# Shaping a nanobody against a HicB family antitoxin

The target is a HicB family antitoxin, or possibly one domain of it, from a type II toxin-antitoxin system of a Chloroflexota bacterium. Its site spans a helical face, neighbouring strands and an acidic loop.

Target sequence: MNPQHYSMLIQWDDEDNIYIVSIPELKLKTHGKTYDEAVKNALEVIELWLEVATSDGRPIPPPQKYVA

Starting nanobody: QVQLVESGGGLVQAGGSLRLACIASGRTLLLAPIAWFRQAPGKEREFVAAIDRDGGDTYYGESVKGRFTISRDNAKNTVYLQMNRLKPEDTAVYFCAAALLFSEFPYRKRFWDFWGQGTQVTVSS

This is the structural model for those sequences.
Amino acid sequence: MNPQHYSMLIQWDDEDNIYIVSIPELKLKTHGKTYDEAVKNALEVIELWLEVATSDGRPIPPPQKYVA
Amino acid sequence: QVQLVESGGGLVQAGGSLRLACIASGRTLLLAPIAWFRQAPGKEREFVAAIDRDGGDTYYGESVKGRFTISRDNAKNTVYLQMNRLKPEDTAVYFCAAALLFSEFPYRKRFWDFWGQGTQVTVSS
């Protein structure tokens, strides 16, 4: 599974002045102080999740595809 | 299956000690960052301590600094909270929590993804 194929919703958070990244297919969230850091952290959590899910033999939700 | 289980709670007299354990089941939380939070009746969950995955860096809430020690035994995939010189105000349900990545804001409960059911600690006068 390619981590970069999963969806990301990036939103600004006024409470902590950070970007929150949600990955809806995997029900994961992370954050970063910059857009770049938030995306980097999101790719890291996706990769970790996929590694463990594979090791545990758990079903991996497929990435959502863009539909025009 | 991802699960966190706390143990070691109980009744203790003021000045006493307890050691809590947080045991993670499943490989998702293997060596994950772990925090302890506590919740007294009628209050919000309060940050107690956290331990990072890399290097084992530790963080403490101001009210417990110097009295509590967080540590990990990676062979058992277990994180411990050693609580010394306990006070009645330490009475609470203690929860362990895990995240896939350590937050710069470990005191914020919203940045912890997985939670145990809690264990009661009661400190009598």
């Amino acid at each position: 599974m390619n981590p970069q194929h999963y969806s990301m919703l990036i939103q600004w958070d006024d409470e902590d002045n950070i970007y929150i990244v949600s990955i809806p297919e995997l029900k994961l969230k992370t954050h970063g102080k910059t857009y770049d850091e938030a995306v980097k952290n999101a790719l890291e959590v996706i990769e970790l999740w996929l590694e463990v899910a594979t090791s545990d033999g758990r079903p991996i939700p497929p990435p959502q595809k863009y539909v025009a | 299956q991802v699960q966190l289980v706390e143990s070691g709670g109980g009744l203790v007299q003021a000045g006493g000690s307890l050691r809590l354990a947080c045991i993670a089941s499943g490989r998702t939380l293997l060596l994950a960052p772990i925090a302890w939070f506590r919740q007294a009746p009628g209050k919000e969950r309060e940050f107690v301590a956290a331990i990072d995955r890399d290097g084992g860096d530790t963080y403490y809430g101001e009210s417990v600094k110097g009295r509590f020690t967080i540590s990990r035994d990676n062979a058992k995939n277990t994180v411990y909270l050693q609580m010394n010189r306990l006070k009645p105000e330490d009475t609470a349900v203690y929860f362990c929590a895990a995240a896939l990545l350590f937050s710069e804001f470990p005191y914020r409960k919203r940045f912890w993804d997985f939670w145990g059911q809690g264990t009661q600690v009661t400190v009598s006068s």

Every structure and binding verdict here comes from computation, not experiment. Numbering runs sequentially along each chain and follows no antibody scheme. Each mutant carries one swap in the binder and is compared with the template, the best design so far.

## The CDR3 and CDR1 loops

Does Leu101→Pro, in CDR3, leave predicted affinity intact?

Result: No, it drops. Leu101 rests against Asn41 and Val45 on the target's helix, while the mutant cannot be placed reliably. Proline shortens the side chain and constrains the backbone, and either could matter.

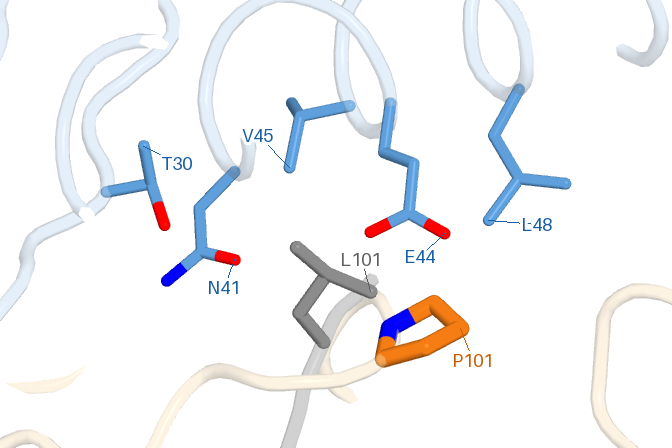
Leu101→Pro near target Asn41 and Val45, with the old side chain gray, the new one orange and target residues blue. Here and below, any dashes link polar atoms that lie close in one sampled model; the discussion ignores those that don't recur across predictions.

The bar is to match the template. Is Asp113→Tyr, in CDR3, predicted to clear it?

Result: No, it falls short. Asp113 has no consistent target contact, and the tyrosine mutant has no dependable binding position, so the contacts offer no explanation.

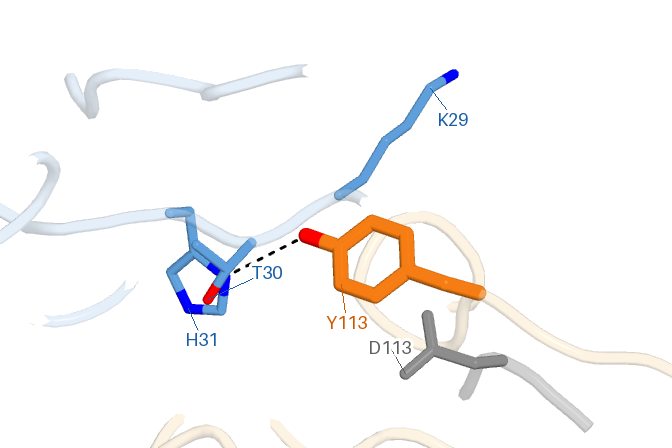
Asp113→Tyr near target Lys29, Thr30 and His31.

With Arg108→Asn in CDR3, would predicted binding suffer?

Result: Yes, it would. Arg108 forms salt bridges with target Glu15 and Asp16, which a short, neutral amide cannot do. That loss may be why the mutant's placement is uncertain.

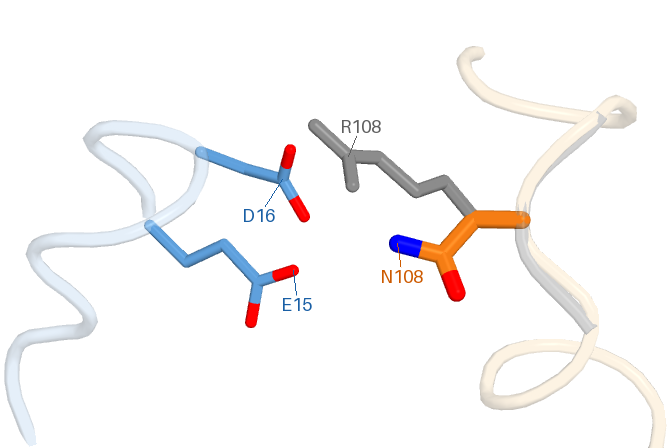
Arg108→Asn laid onto the template's pose, near target Glu15 and Asp16.

Does Thr28→Val, in CDR1, preserve predicted affinity?

Result: No, it drops. The binder's Thr28 lies against target Val52. Valine trades a hydroxyl for a methyl at similar size, yet the mutant finds no convincing fit, for reasons the contacts leave open.

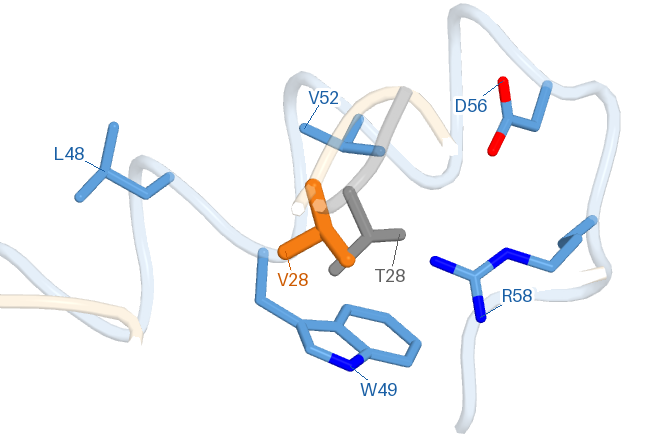
Thr28→Val laid onto the template's pose, near target Leu48, Trp49 and Val52.

Is Leu101→Glu predicted to be at least as good as the template?

Result: No, it falls short. Leucine's packing on target Asn41 and Val45 gives way to an unreliable complex. A carboxylate plausibly sits poorly beside the target's nonpolar Val45 and acidic Glu44.

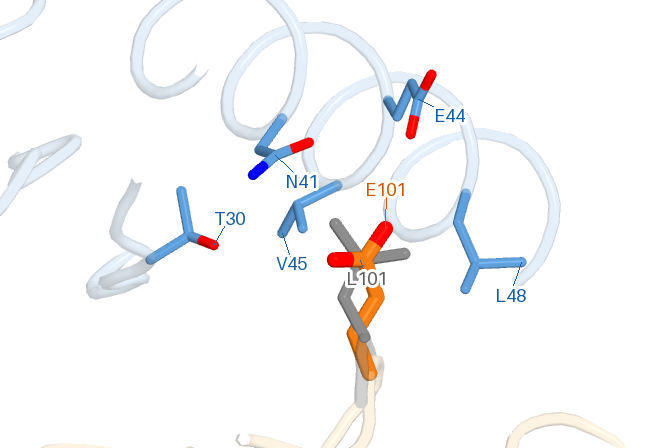
Leu101→Glu near target Asn41, Glu44 and Val45.

Would Trp112→Leu, in CDR3, harm modelled binding?

Result: Yes, it would. Trp112 makes no lasting target contact, yet the mutant cannot be placed with confidence. The ring may support the loop's shape, though the contacts cannot show this. The starting design remains the template.

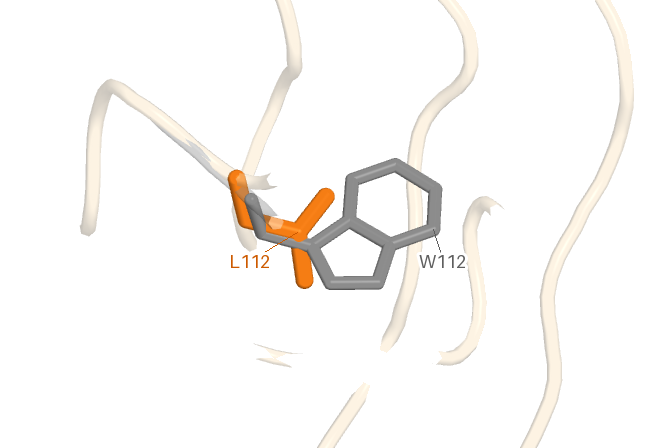
Trp112→Leu laid onto the template's pose, with no target residue close enough to draw.

## Facing the strands and the acidic loop

Does Phe105→Tyr, in CDR3, leave predicted affinity intact?

Result: It actually rises greatly, and this mutant becomes the template. Phe105 packs only on target Ile18, whereas tyrosine also reaches Asp16 and His31. A ring with a polar tip seems suited to this mixed surface, although no hydrogen bond appears for the hydroxyl.

Elsewhere, binder Phe111 gains target Lys29 and Thr30, and Leu101 trades target Asn41 for Leu48. Binder Arg27 loses its hydrogen bond to target Ser55, and Glu104 stops packing on target Lys33. The interface appears to resettle as a whole.

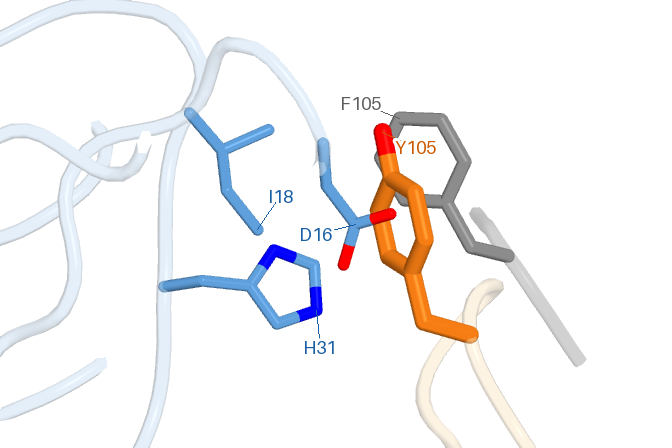
Phe105→Tyr near target Asp16, Ile18 and His31.

Is Arg110→Glu, in CDR3, predicted to measure up to the new template?

Result: Yes, and it far surpasses it, so this swap is kept too. Arg110 forms salt bridges with target Asp13 and Asp16 and leans on Ile20. Glutamate gives these up and packs on target Lys29. Meanwhile binder Arg108 gains a salt bridge to Asp13, and binder Tyr107 packs on and hydrogen-bonds to Asp16. One reading is that two arginines crowd the same acidic patch, and removing one lets its neighbours engage.

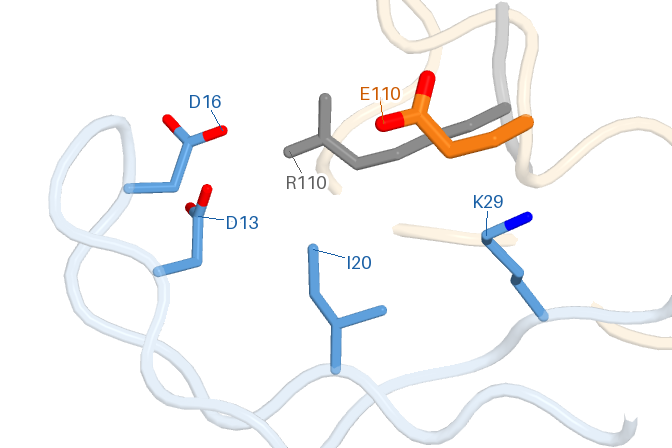
Arg110→Glu near target Asp13, Asp16, Ile20 and Lys29.

## From the helix across to target His31

If Leu101→Phe were made, would predicted binding suffer?

Result: Yes, it would. Leu101 now packs on target Glu44, Val45 and Leu48, while phenylalanine only grazes Glu44. Being hydrophobic is apparently not enough, and the flat ring may fit the helix less well than branched leucine.

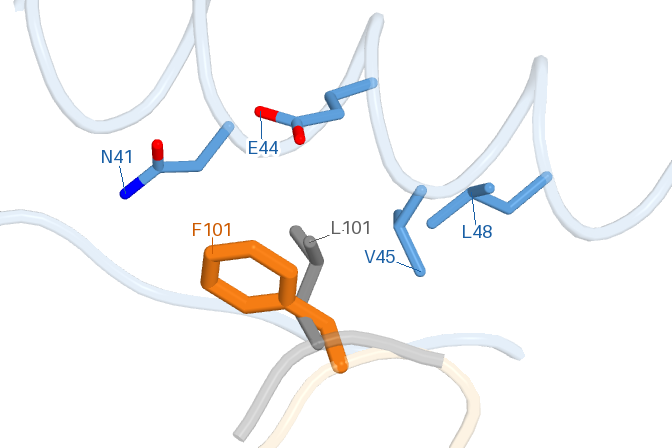
Leu101→Phe near target Glu44, Val45 and Leu48.

Does Tyr105→Asn maintain predicted affinity?

Result: No, it drops sharply. Asparagine keeps contact with target Asp16 and adds a hydrogen bond there, but loses Ile18 and His31. Binder Leu101 regains target Asn41. These gains seem poor compensation for the ring's broad packing.

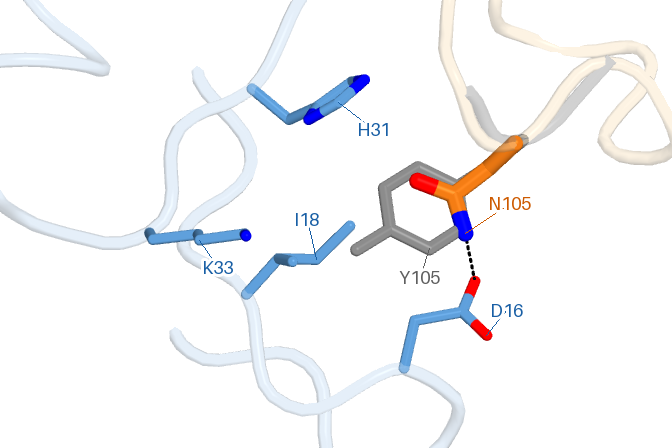
Tyr105→Asn near target Asp16, Ile18 and His31.

Is Tyr105→Leu predicted to reach the template's level?

Result: No, it falls short, though by less than asparagine. Leucine touches the same target Asp16, Ile18 and His31, but binder Arg108 stops packing on target Glu15. The contacts explain little here. Nonpolar bulk may supply only part of what tyrosine offers.

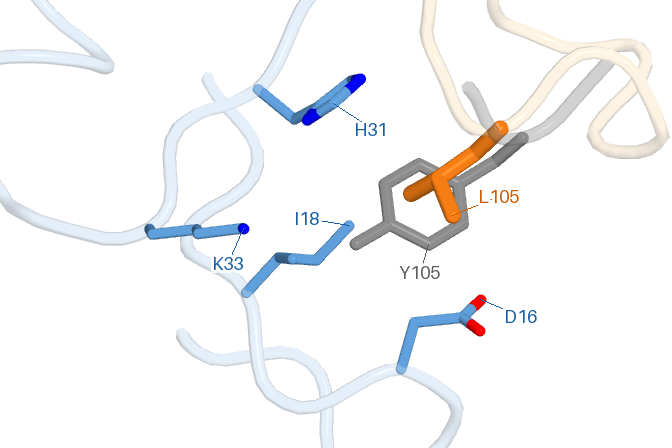
Tyr105→Leu near target Asp16, Ile18 and His31.

Would Ser103→Trp, in CDR3, weaken modelled binding?

Result: Yes, severely. Ser103 hydrogen-bonds to target His31, while tryptophan holds no stable contact. The large ring probably cannot occupy the spot where the small hydroxyl meets its partner.

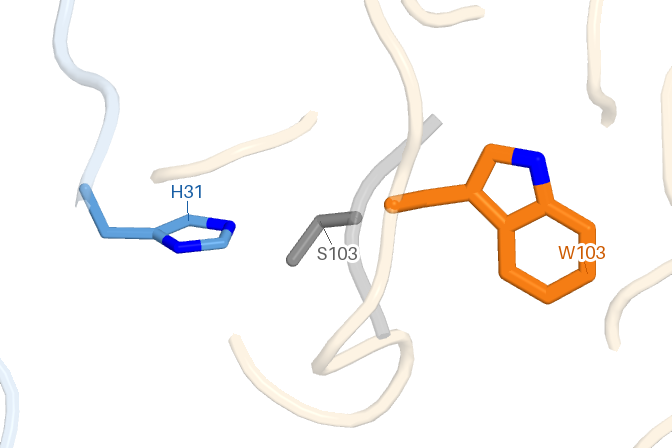
Ser103→Trp near target His31.

Does Leu101→Tyr leave predicted affinity intact?

Result: No, it drops. Tyrosine keeps target Val45 and adds packing and a hydrogen bond at Thr30, but gives up Glu44 and Leu48. Leucine outperforms proline, glutamate and both rings, which suggests that its fit along the helix is what counts.

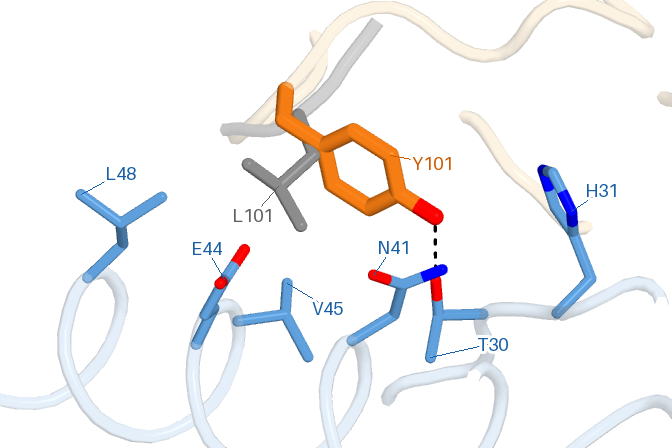
Leu101→Tyr near target Thr30, Glu44, Val45 and Leu48.

## CDR3 positions 108 to 113

Is Phe111→Asn predicted to be at least the template's equal?

Result: No, it falls far short. Phe111 lies across target Ile18, Ile20, Lys29, Thr30 and His31 on the strands, and the mutant has no trustworthy placement. The ring likely acts as a hydrophobic anchor that a small amide cannot replace.

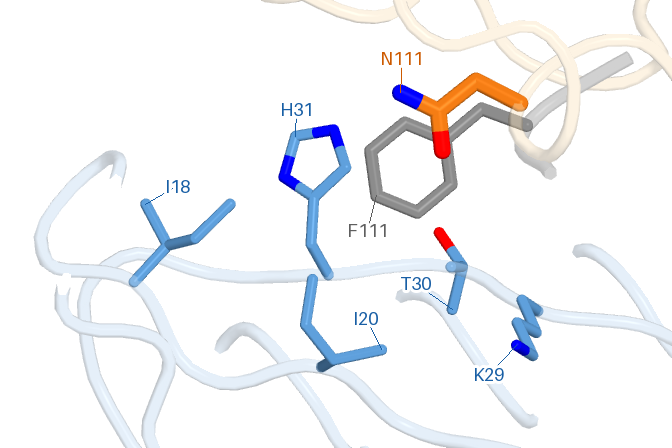
Phe111→Asn near target Ile18, Ile20, Lys29, Thr30 and His31.

With Arg108→Ile, would predicted binding suffer?

Result: Yes, greatly. Arg108 forms salt bridges with target Asp13, Glu15 and Asp16, and packs on Glu15. Isoleucine merely brushes Asp16. Binder Leu101 picks up target Asn41, which seems little return for the lost charge pairing.

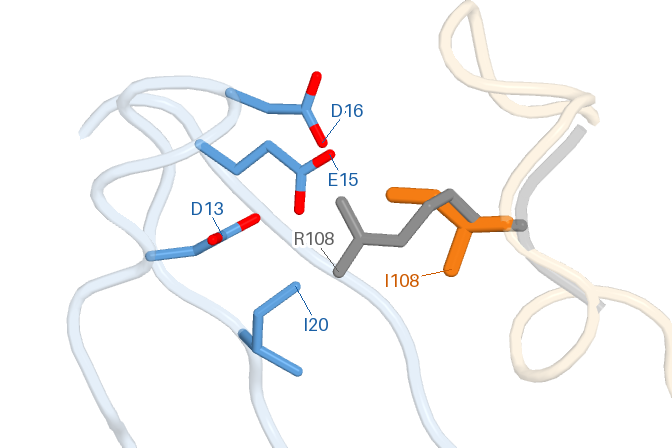
Arg108→Ile near target Asp13, Glu15 and Asp16.

Does Asp113→His preserve predicted affinity?

Result: It actually increases, and this mutant becomes the template. Asp113 by now packs on target Leu28. Histidine keeps that contact, adds target Val45 and hydrogen-bonds to the backbone of target Lys29, while binder Leu100 lets go of Val45. A compact polar ring seems able to link strand and helix. Tyrosine's poorer showing here came on the starting design, so it could reflect either its size or the different surroundings.

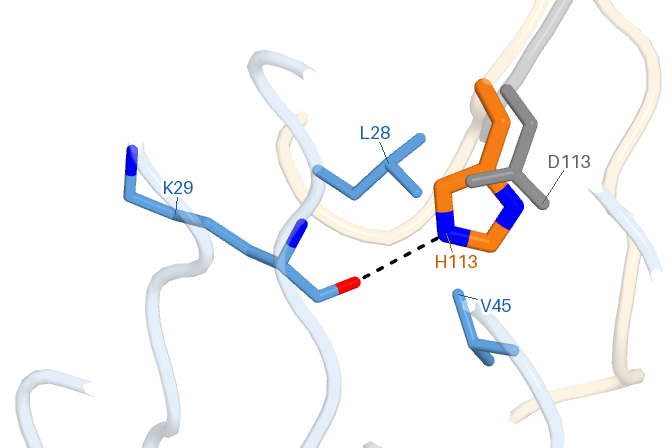
Asp113→His near target Leu28, Lys29 and Val45.

Is Arg108→Asn predicted to clear the bar set by this template?

Result: No, it falls far short. The salt bridges to target Asp13, Glu15 and Asp16 vanish, and asparagine keeps no regular contact. Polar and nonpolar replacements both lose ground, pointing to a need for arginine's charge and reach.

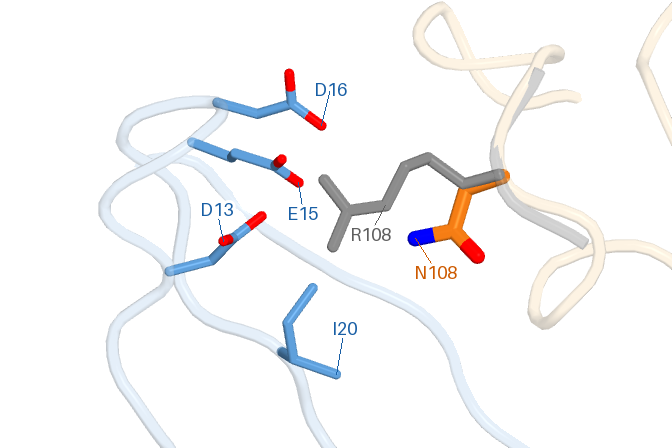
Arg108→Asn near target Asp13, Glu15 and Asp16.

## The edges of the site

Would Glu104→Trp, in CDR3, hurt modelled binding?

Result: Yes, badly. Glu104 forms a salt bridge with Lys33 in a target loop, whereas tryptophan packs on target His31 instead. The charge pair appears to be worth more than the added bulk.

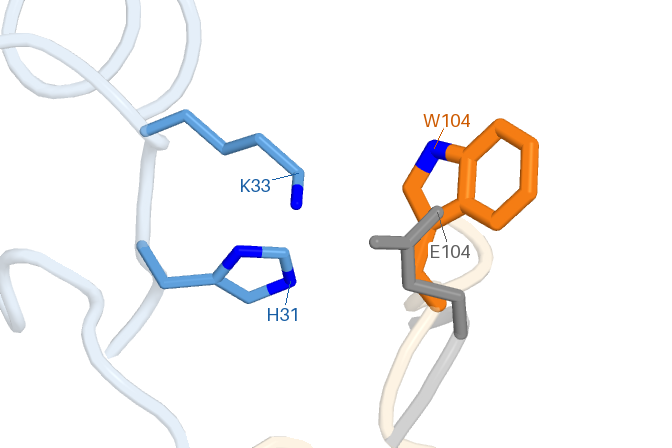
Glu104→Trp near target His31 and Lys33.

Does Thr28→Ile, in CDR1, leave predicted affinity intact?

Result: Yes, it stays about level, and the template is unchanged. The binder's Thr28 only skims target Val52 and Ser55. Isoleucine packs on Val52, and binder framework residue Val2 gains a backbone hydrogen bond to target Arg58. As with valine earlier, a more hydrophobic side chain brings no clear benefit.

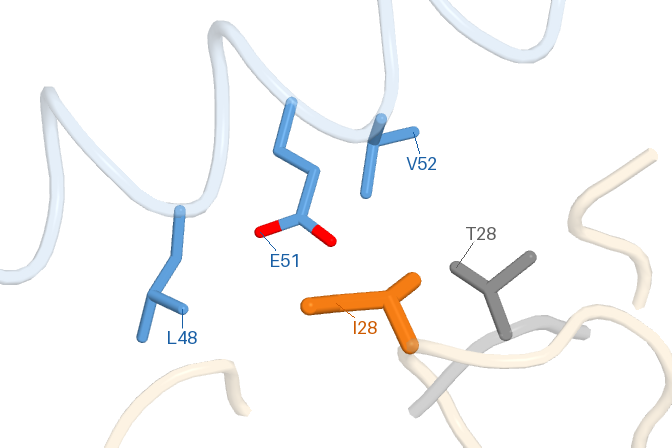
Thr28→Ile near target Leu48, Glu51 and Val52, with the old binder laid onto the new pose.

## The assembled interface

The best design overall carries Phe105→Tyr/Arg110→Glu/Asp113→His. It is predicted to bind far better than the starting nanobody, with a confidently modelled interface formed almost entirely by CDR3.

Final sequence: QVQLVESGGGLVQAGGSLRLACIASGRTLLLAPIAWFRQAPGKEREFVAAIDRDGGDTYYGESVKGRFTISRDNAKNTVYLQMNRLKPEDTAVYFCAAALLFSEYPYRKEFWHFWGQGTQVTVSS

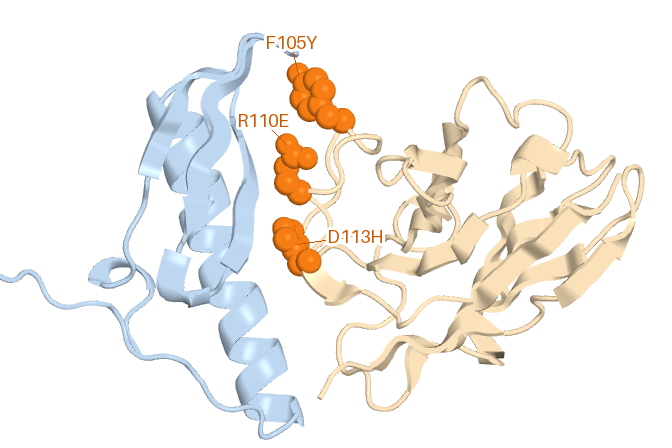
The whole final complex, with the target pale blue, the binder pale orange and the side chains that differ from the start as orange spheres.

## What this target wants

On the strands, the predictions favor two aromatic binder residues: Phe111 across target Ile18, Ile20 and Lys29 through His31, and Tyr105 across target Asp16, Ile18 and His31. Beside them, they favor a small hydrogen-bonding Ser103 at target His31 and an acidic Glu104 at target Lys33.

At the acidic patch of target Asp13, Glu15 and Asp16, they favor a long, positive side chain, Arg108, with binder Tyr107 hydrogen-bonding alongside. Binder position 110 does better as glutamate against target Lys29 than as a second arginine.

On the helix, they favor branched, nonpolar Leu101 against target Glu44, Val45 and Leu48, with binder His113 bridging to the strand at target Leu28 and Lys29. Binder Leu100 and Phe114 also pack on the helix, but their alternatives are untested.

The predictions argue against proline, glutamate or aromatic rings at binder position 101, tryptophan at 103 or 104, small amides at 105 or 111, and neutral residues at 108. They also caution against shrinking Trp112 just because it makes no steady contact. An extra hydrogen bond is not favored when it costs broad packing.